Engineer: A tyrosine juts from a strand in this site on a bacterial thiamine-binding protein domain-containing protein. The target sequence is: MSVIVDFSIFPMDKGTQSLSPYVARAVKIVRDSGLPYQLGPMGTAVEGEWDEVMQVIDKCYKELEPDSERIYMNIKVDSRRDRTDGLKSKTTSVTDKLTAS

The starting minibinder, 92 residues long, is: GNNSIREVVMLMFIDEDRGQVILLLTLRNGRGEVATDRYTFDRKEITEADYRRAARDLRRRFRELGGDADMMRVVLQDLADEFAVLIAAAEQ

In silico complex, binder last:
Amino acid sequence: MSVIVDFSIFPMDKGTQSLSPYVARAVKIVRDSGLPYQLGPMGTAVEGEWDEVMQVIDKCYKELEPDSERIYMNIKVDSRRDRTDGLKSKTTSVTDKLTAS
Amino acid sequence: GNNSIREVVMLMFIDEDRGQVILLLTLRNGRGEVATDRYTFDRKEITEADYRRAARDLRRRFRELGGDADMMRVVLQDLADEFAVLIAAAEQ
């Protein structure tokens, strides 16, 4: 069961510097994943199995984290009615993964 | 270590089958301290009071974990924008 996730990731410690180089590094990871994706002005939409999409997001974070002191991620997951039970089995713990610390 | 916020994740899961929105706000500071607040809303009944509660909690978490005022402003603006969309949709 596929999901569509719209996400953005920004370093917050760059002041007035252009963020384009950082965004480009994240976009390259999305492109290299082979998953269907769409770039937009407010973020990137990625479609795939839950674990595949979240792995891409994790890679984007790990790519930017070593040279960024502050990172903000915004992640929006749309559950669509015409998708079936795969989403249920894969959504067991968005909440759990984000809260299991 | 550094007491300032290092990571903020706003995750919004829109469960169209249950008619619910789940919001998670996770903050981590430079000492590895983590705070997560979780909210579940009925899509048809989201109100400005729900937004104000989430915003108040977010400000408190920034104070507790040592947040930067500029970062807090950005995240609060995103929260306000997301709730404005959700509230408008609930009113239709």
């Amino acid at each position: 069961m596929s999901v569509i996730v719209d996400f953005s990731i920004f370093p917050m410690d760059k002041g007035t510097q252009s963020l384009s180089p950082y965004v480009a590094r994240a976009v390259k990871i999305v492109r290299d994943s082979g998953l269907p994706y769409q770039l937009g002005p407010m973020g990137t939409a990625v479609e795939g199995e839950w674990d595949e999409v979240m792995q891409v997001i994790d890679k984007c974070y790990k790519e930017l984290e070593p040279d960024s002191e502050r990172i903000y991620m915004n992640i929006k997951v749309d559950s669509r009615r015409d998708r079936t039970d795969g989403l249920k089995s894969k959504t067991t713990s968005v909440t759990d993964k984000l809260t299991a610390s | 270590g550094n007491n300032s916020i290092r990571e903020v994740v706003m995750l919004m899961f829109i469960d169209e089958d249950r008619g619910q929105v789940i919001l998670l706000l996770t903050l981590r500071n430079g000492r590895g301290e983590v705070a997560t607040d979780r909210y579940t809303f009925d899509r048809k009944e989201i109100t400005e009071a729900d937004y104000r509660r989430a915003a108040r909690d977010l400000r408190r978490r920034f104070r507790e974990l040592g947040g930067d005022a500029d970062m807090m402003r950005v995240v609060l603006q995103d929260l306000a924008d997301e709730f404005a969309v959700l509230i408008a949709a609930a009113e239709q």

How do they meet?

Analyst: Every structure and outcome here comes from prediction, and none from measurement. The binder's first strand pairs with the target strand from Ile71 to Ser79 through backbone hydrogen bonds. The binder's second helix sets Met71, Val74, Val75 and Asp78 around that tyrosine, target Tyr72. This design is the baseline until a variant improves on it, and only then are substitutions carried forward.

Engineer: What does p.Asp78Ser do in the second helix?

Analyst: It is predicted to destabilize the complex severely. Binder Asp78 hydrogen-bonds to target Tyr72 and rests against it, whereas the variant has no reliable placement. Serine is shorter and uncharged, so it probably cannot replace the carboxylate as a partner for the tyrosine hydroxyl.

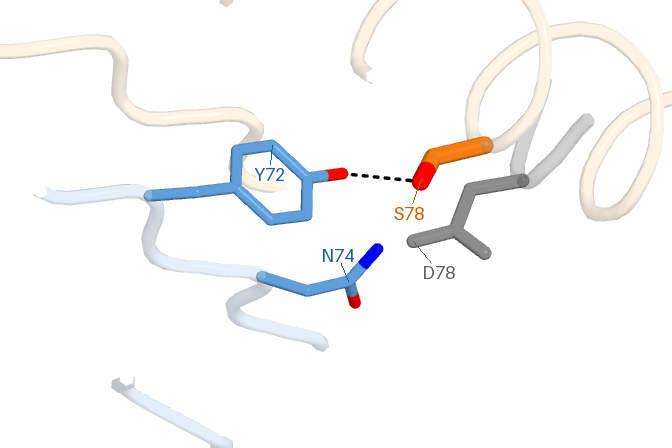
The p.Asp78Ser substitution, with the old side chain gray, the new one orange, and target Tyr72 and Asn74 blue. Each close-up shows one of several predicted models, with close polar atoms joined by dashes; the text counts only contacts that most of the models share.

Engineer: And p.Asp15Asn, on the first strand?

Analyst: It is predicted to be tolerated, leaving the baseline in place. The aspartate only grazes target Ser79, and asparagine grazes target Ser79 and Asp82. Some packing is gained and some lost elsewhere, and the charge seems to matter little in this arrangement.

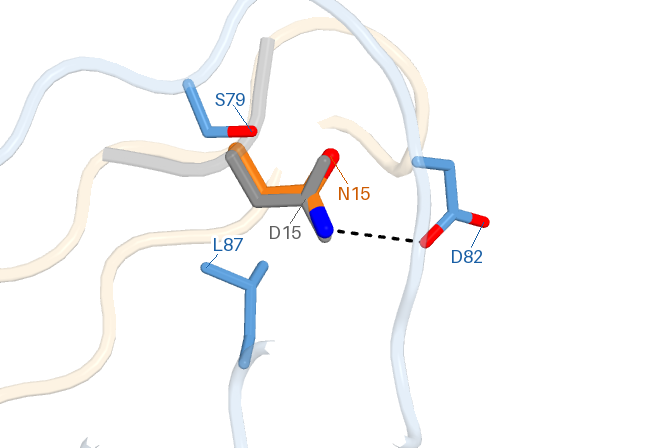
The p.Asp15Asn substitution near target Ser79, Asp82 and Leu87, with the old binder laid onto the new pose.

Engineer: What about p.Phe13Arg/p.Asp15Ala/p.Asp78His?

Analyst: That is predicted to be highly damaging, with no dependable bound structure. In the baseline, binder Phe13 lies against target Val77 and Ser79. Arginine would bring charge to a partly nonpolar surface, while histidine removes the carboxylate facing target Tyr72. Either could be responsible, and the alanine's share is unknown.

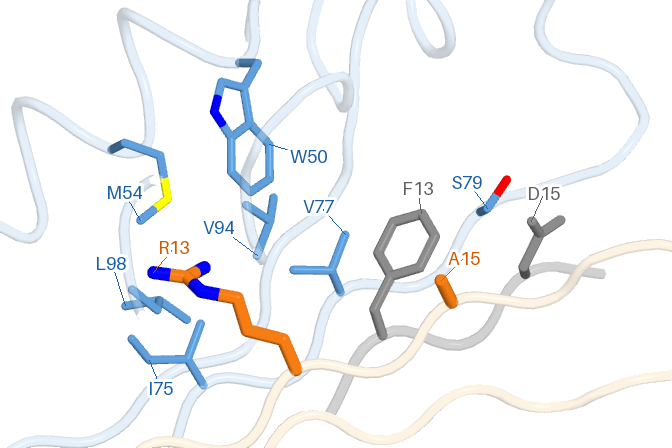
The p.Phe13Arg/p.Asp15Ala substitutions laid onto the earlier pose, near target Trp50, Val77 and Ser79.

Engineer: How does p.Leu11Met/p.Gly67Met/p.Arg73Ala compare?

Analyst: Predicted binding is essentially unchanged, so the baseline stays. On the binder strand, methionine keeps Leu11's contact with target Ile75 but loses target Val94 and Leu98, suggesting those two are dispensable. Binder positions 67, in a loop, and 73, in the second helix, make no lasting target contact before or after.

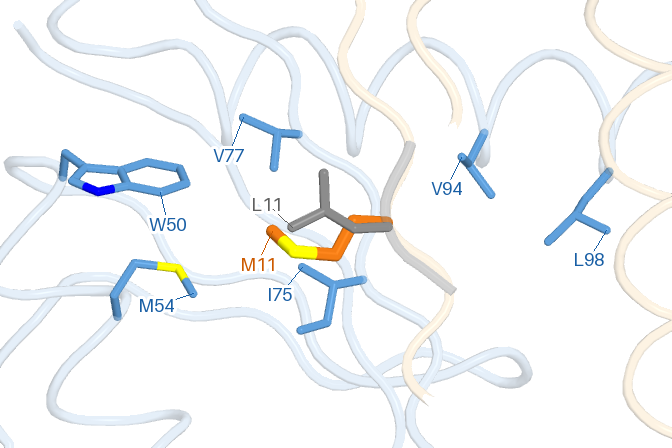
The p.Leu11Met substitution near target Ile75, Val94 and Leu98.

Engineer: And p.Ala69Pro, early in the second helix?

Analyst: It is predicted to diminish binding, and the docking becomes uncertain. Binder Ala69 has no persistent target partner, so contacts do not explain this. Proline may disturb the local backbone beside binder Asp68, which forms a salt bridge with target Arg70.

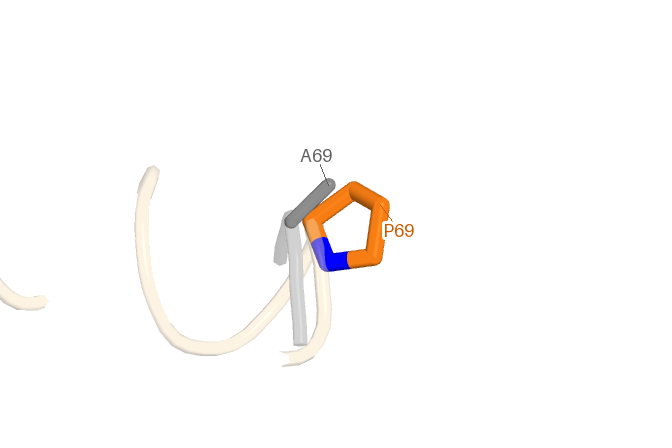
The p.Ala69Pro substitution, with no target residue close enough to draw.

Engineer: What happens with p.Ser4Trp/p.Arg6Trp/p.Glu82Asp?

Analyst: Binding is predicted to diminish sharply, and no clear pose emerges. In the baseline's opening loop, Ser4 brushes target Arg70 and the Arg6 backbone bonds to target Ile71. On the binder helix, Glu82 pairs with target Lys76. Two tryptophans might crowd the loop, and aspartate might fall short of the lysine, but the effects cannot be separated.

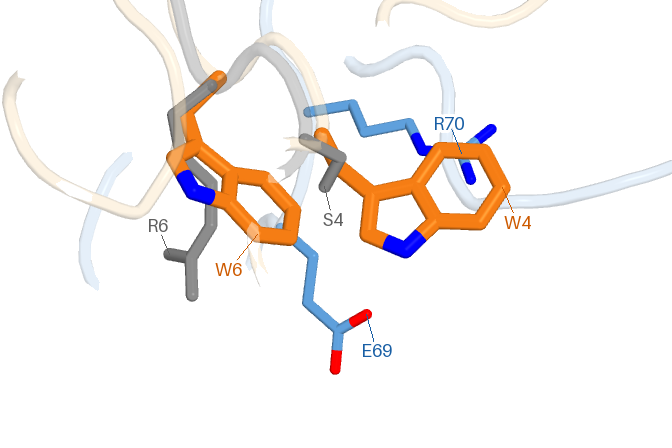
The p.Ser4Trp/p.Arg6Trp substitutions beside target Glu69 and Arg70.

Engineer: And p.Leu11Glu/p.Ile14Tyr/p.Glu82Trp?

Analyst: This variant is predicted to destabilize the complex greatly, leaving its geometry unresolved. Glutamate puts a charge where binder Leu11 meets target Ile75, Val94 and Leu98, and tryptophan cannot form the salt bridge to target Lys76. Tyrosine adds bulk where the binder backbone pairs with target Val77 and Ser79. Any of these could contribute.

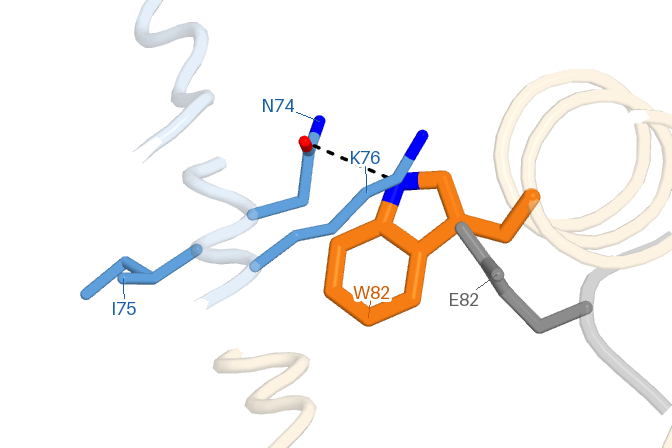
The p.Glu82Trp substitution beside target Asn74, Ile75 and Lys76.

Engineer: What about p.Leu11Ala alone?

Analyst: It is predicted to be damaging, and the binder no longer docks convincingly. Leucine and the tolerated methionine both reach target Ile75. Alanine's methyl group is probably too small to supply that nonpolar packing.

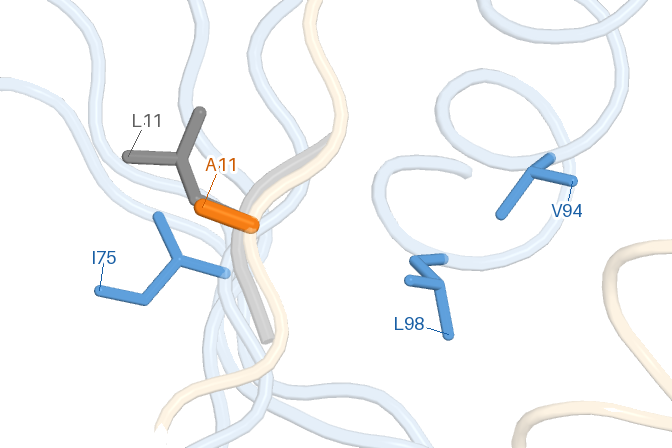
The p.Leu11Ala substitution near target Ile75, Val94 and Leu98.

Engineer: How does p.Leu11Ile/p.Glu16Asn/p.Arg18Asp fare?

Analyst: It is predicted to boost binding greatly, and all three substitutions enter the baseline. The pose shifts. Where Leu11 touched target Ile75, Val94 and Leu98, binder Ile11 lies against target Tyr72 and Asn74 and makes backbone bonds to target Met73 and Ile75. The strand pairing has moved by one residue, which changes the partners of its side chains. Binder Arg6 leaves target Ile71 for Glu65 and Pro66, and binder Glu7 releases target Tyr61.

Isoleucine branches close to the backbone and suits strands, which may favor this register. Binder Asn16 only skims target Ser79, and loop residue Asp18, like the arginine before it, has no steady partner. Still, no substitution can be credited alone.

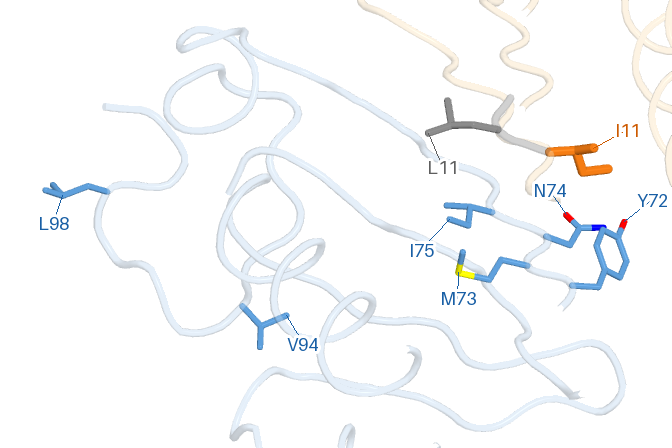
The p.Leu11Ile substitution with target Tyr72, Met73, Asn74, Ile75, Val94 and Leu98.

Engineer: From that baseline, what does p.Asp15Pro do?

Analyst: It is predicted to be severely damaging. Binder Asp15 now makes backbone hydrogen bonds with target Val77 and Ser79. Proline lacks an amide hydrogen and restricts the backbone, which plausibly explains why the variant finds no settled position.

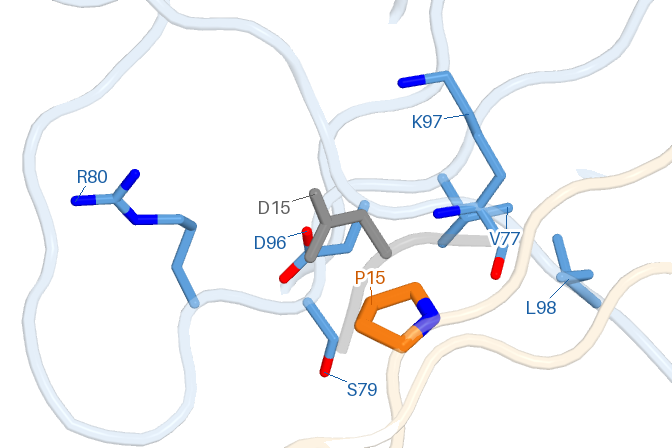
The p.Asp15Pro substitution near target Val77, Ser79 and Arg80.

Engineer: And p.Arg6Leu/p.Glu7Asp/p.Val9Phe?

Analyst: Together they are predicted to destabilize the complex. Binder Arg6 hydrogen-bonds to the target backbone at Glu65, Pro66 and Ser68, whereas leucine offers only a backbone bond to target Arg70. The shorter Asp7 loses the salt bridge to that arginine, and binder Glu82 loses target Lys76. Binder Phe9 keeps valine's contacts, so the lost polar interactions are a likelier cause, though none is isolated.

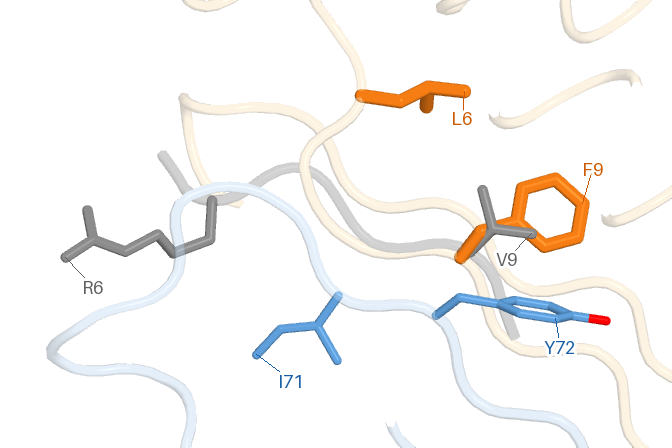
The p.Arg6Leu/p.Val9Phe substitutions near target Ile71 and Tyr72, with the old binder laid onto the new pose.

Engineer: What about p.Met12Phe/p.Ile14Arg/p.Val75Phe?

Analyst: They are predicted to diminish binding drastically, with no trustworthy pose. Binder Met12 nestles against target Met54 and Ile75, binder Ile14 against target Trp50 and Val77, and binder Val75 against target Tyr72. Rigid rings may overfill these spaces, and arginine's charge may suit the nonpolar patch poorly.

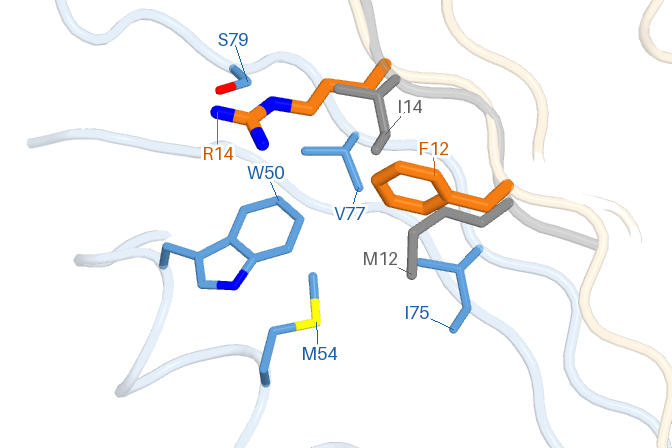
The p.Met12Phe/p.Ile14Arg substitutions laid onto the earlier pose, near target Trp50, Met54, Ile75 and Val77.

Engineer: And p.Ile14Pro by itself?

Analyst: It is predicted to destabilize the complex strongly. Proline loses target Trp50 and hardly reaches target Val77. The pose shifts, with binder Arg6 and Glu7 returning to their starting partners, target Ile71 and Tyr61. Lost packing and a distorted strand probably both contribute.

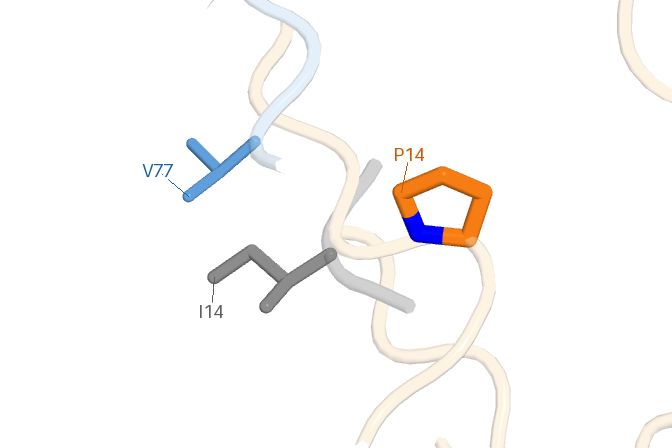
The p.Ile14Pro substitution beside target Val77, with the old binder laid onto the new pose.

Engineer: How about p.Ile11Gln/p.Asp78Tyr/p.Glu82Trp?

Analyst: The combination is predicted to be very damaging, and its placement is uncertain. Binder Ile11 packs against target Tyr72 and Asn74, binder Asp78 hydrogen-bonds to both, and binder Glu82 pairs with target Lys76. Making the first polar and both acids bulky aromatics probably disrupts this whole face, though individual effects are unknown.

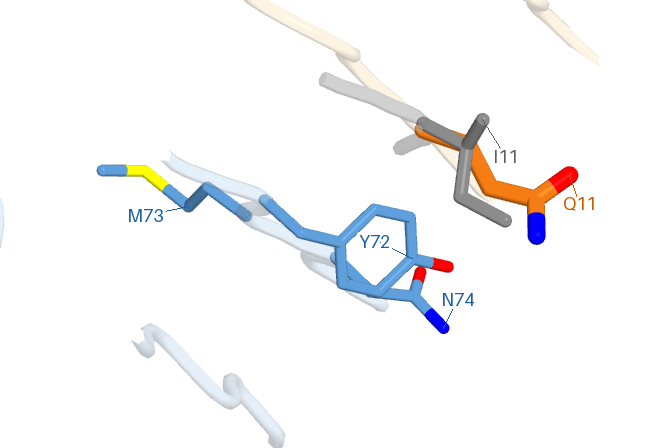
The p.Ile11Gln substitution beside target Tyr72, Met73 and Asn74.

Engineer: What does p.Val9Trp/p.Ile14Met/p.Asp15Tyr do along the strand?

Analyst: It is predicted to diminish binding steeply. Yet the backbone bonds at binder positions 9 and 15 persist, and Met14 still meets target Trp50 and Val77. Binder Trp9 loses valine's contact with target Tyr72, and binder Met12 loses target Met54. Poorer side-chain fit may be involved, but the contacts only partly explain so large a drop.

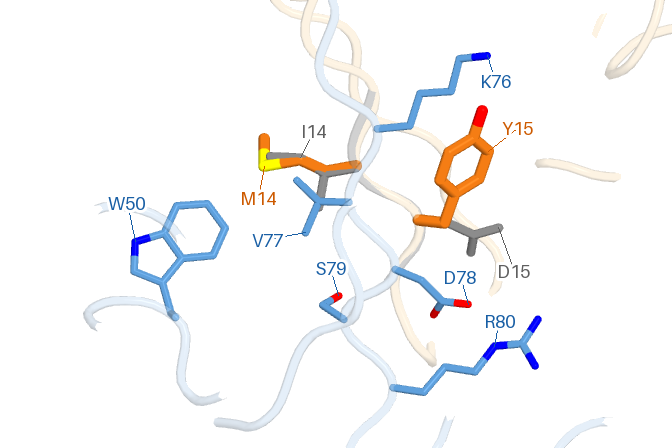
The p.Ile14Met/p.Asp15Tyr substitutions near target Trp50, Val77 and Ser79.

Engineer: And p.Arg6His, in the opening loop?

Analyst: It is predicted to be damaging. Histidine keeps the hydrogen bonds to the target backbone at Glu65 and Ser68 but misses Pro66, and binder Phe13 slips off target Lys76. Arginine's reach and multiple hydrogen-bond donors may suit this stretch better.

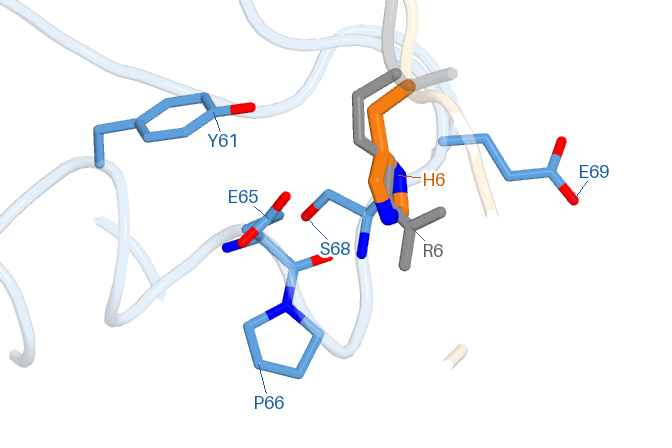
The p.Arg6His substitution near target Glu65, Pro66, Ser68 and Glu69.

Engineer: What about p.Glu82Gln, on the second helix?

Analyst: It is predicted to be tolerated, without displacing the baseline. Glutamine gives up the salt bridge but still lies against target Lys76. A polar side chain of this length apparently suffices, so losing the charge alone is unlikely to explain the variants with tryptophan here.

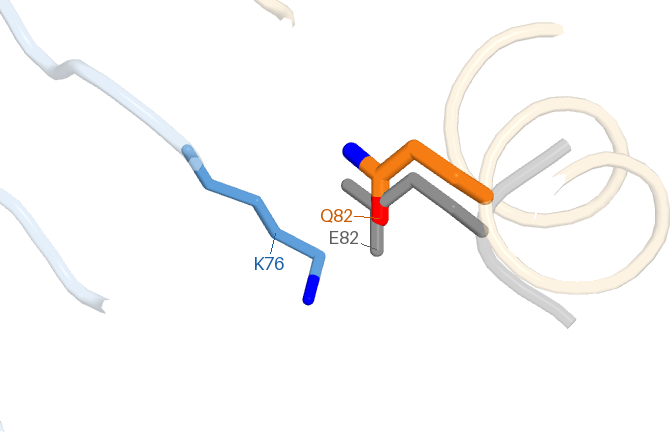
The p.Glu82Gln substitution beside target Lys76.

Engineer: And p.Ser4His, in the opening loop?

Analyst: It is predicted to stabilize the complex, and it joins the baseline. Serine has no consistent partner, whereas histidine hydrogen-bonds to the backbone of target Glu65 and Pro66 and leans on that proline. Binder Asn2 and Ile5 gain contact with target Glu65, while binder Arg6 trades target Glu65 and Pro66 for a backbone bond with Glu69. A ring that both packs and donates hydrogen bonds seems to let more of the loop engage.

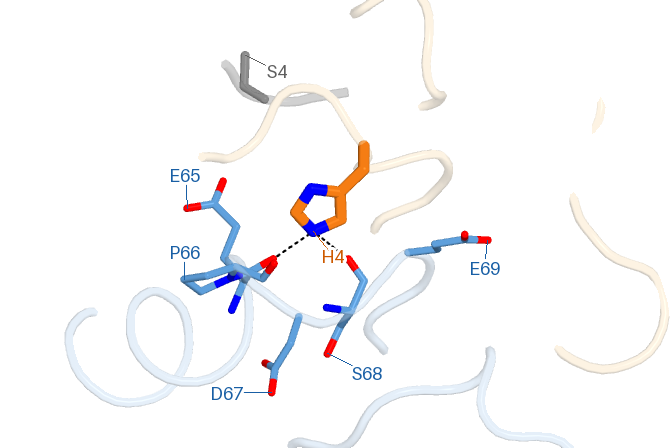
The p.Ser4His substitution near target Glu65, Pro66 and Glu69, with the old binder laid onto the new pose.

Engineer: What does p.Met10Ser do on the strand?

Analyst: It is predicted to destabilize the complex severely. Binder Met10 spans target Met73 and Ile75, while serine reaches only Met73. Binder Asn2 and Phe13 also lose their packing against target Glu65 and Lys76, respectively. A small polar side chain probably leaves this hydrophobic surface poorly covered.

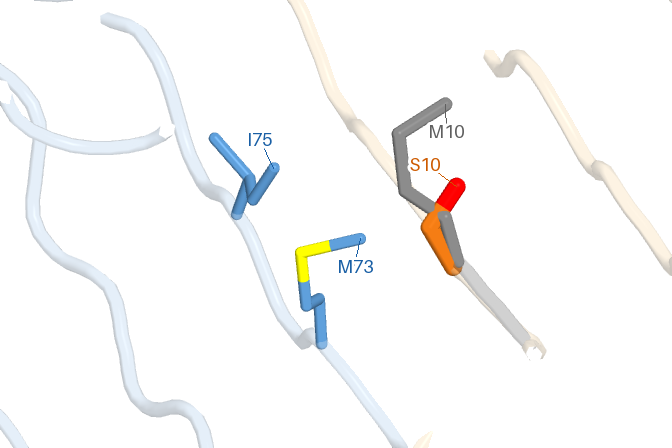
The p.Met10Ser substitution beside target Met73 and Ile75.

Engineer: Which design comes out best overall?

Analyst: The one carrying p.Ser4His/p.Leu11Ile/p.Glu16Asn/p.Arg18Asp, a set predicted to be highly advantageous over the start. Its interface is confidently modelled and includes a salt bridge from binder Asp18 to target Arg81. Its sequence is: GNNHIREVVMIMFIDNDDGQVILLLTLRNGRGEVATDRYTFDRKEITEADYRRAARDLRRRFRELGGDADMMRVVLQDLADEFAVLIAAAEQ

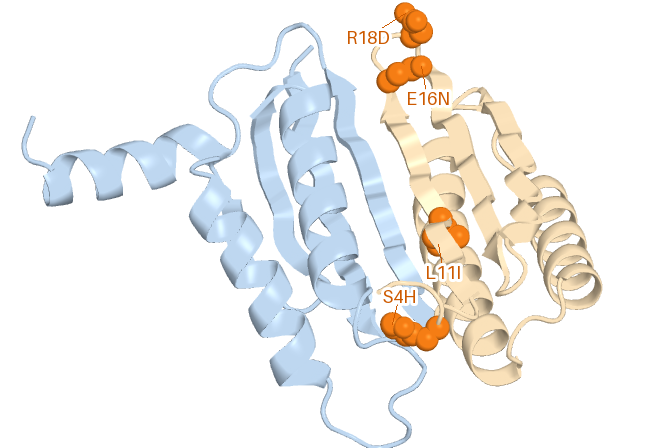
The whole final complex, with the target pale blue, the binder pale orange and side chains that differ from the start as orange spheres.

Engineer: So what does this target want from a binder?

Analyst: The predictions favor a strand whose positions 7, 9, 11, 13 and 15 pair with the target backbone from Glu69 to Ser79. On one face, binder Met10, Met12 and Ile14 supply sizeable nonpolar side chains for target Met54, Met73, Ile75 and Val77. On the other, the binder's compact, branched Val9 and Ile11 join its helix around target Tyr72, with Asp78 as a hydrogen-bond acceptor.

At the edges, they favor histidine at binder position 4 and arginine at 6, near target Glu65 to Glu69. Binder Glu7 complements target Arg70, and binder position 82 accepts glutamate or glutamine. They disfavor proline at binder positions 14, 15 and 69, and small replacements at 10, 11 and 78. Added aromatic bulk and charges on the nonpolar face also look unfavorable, though that evidence comes only from combined substitutions.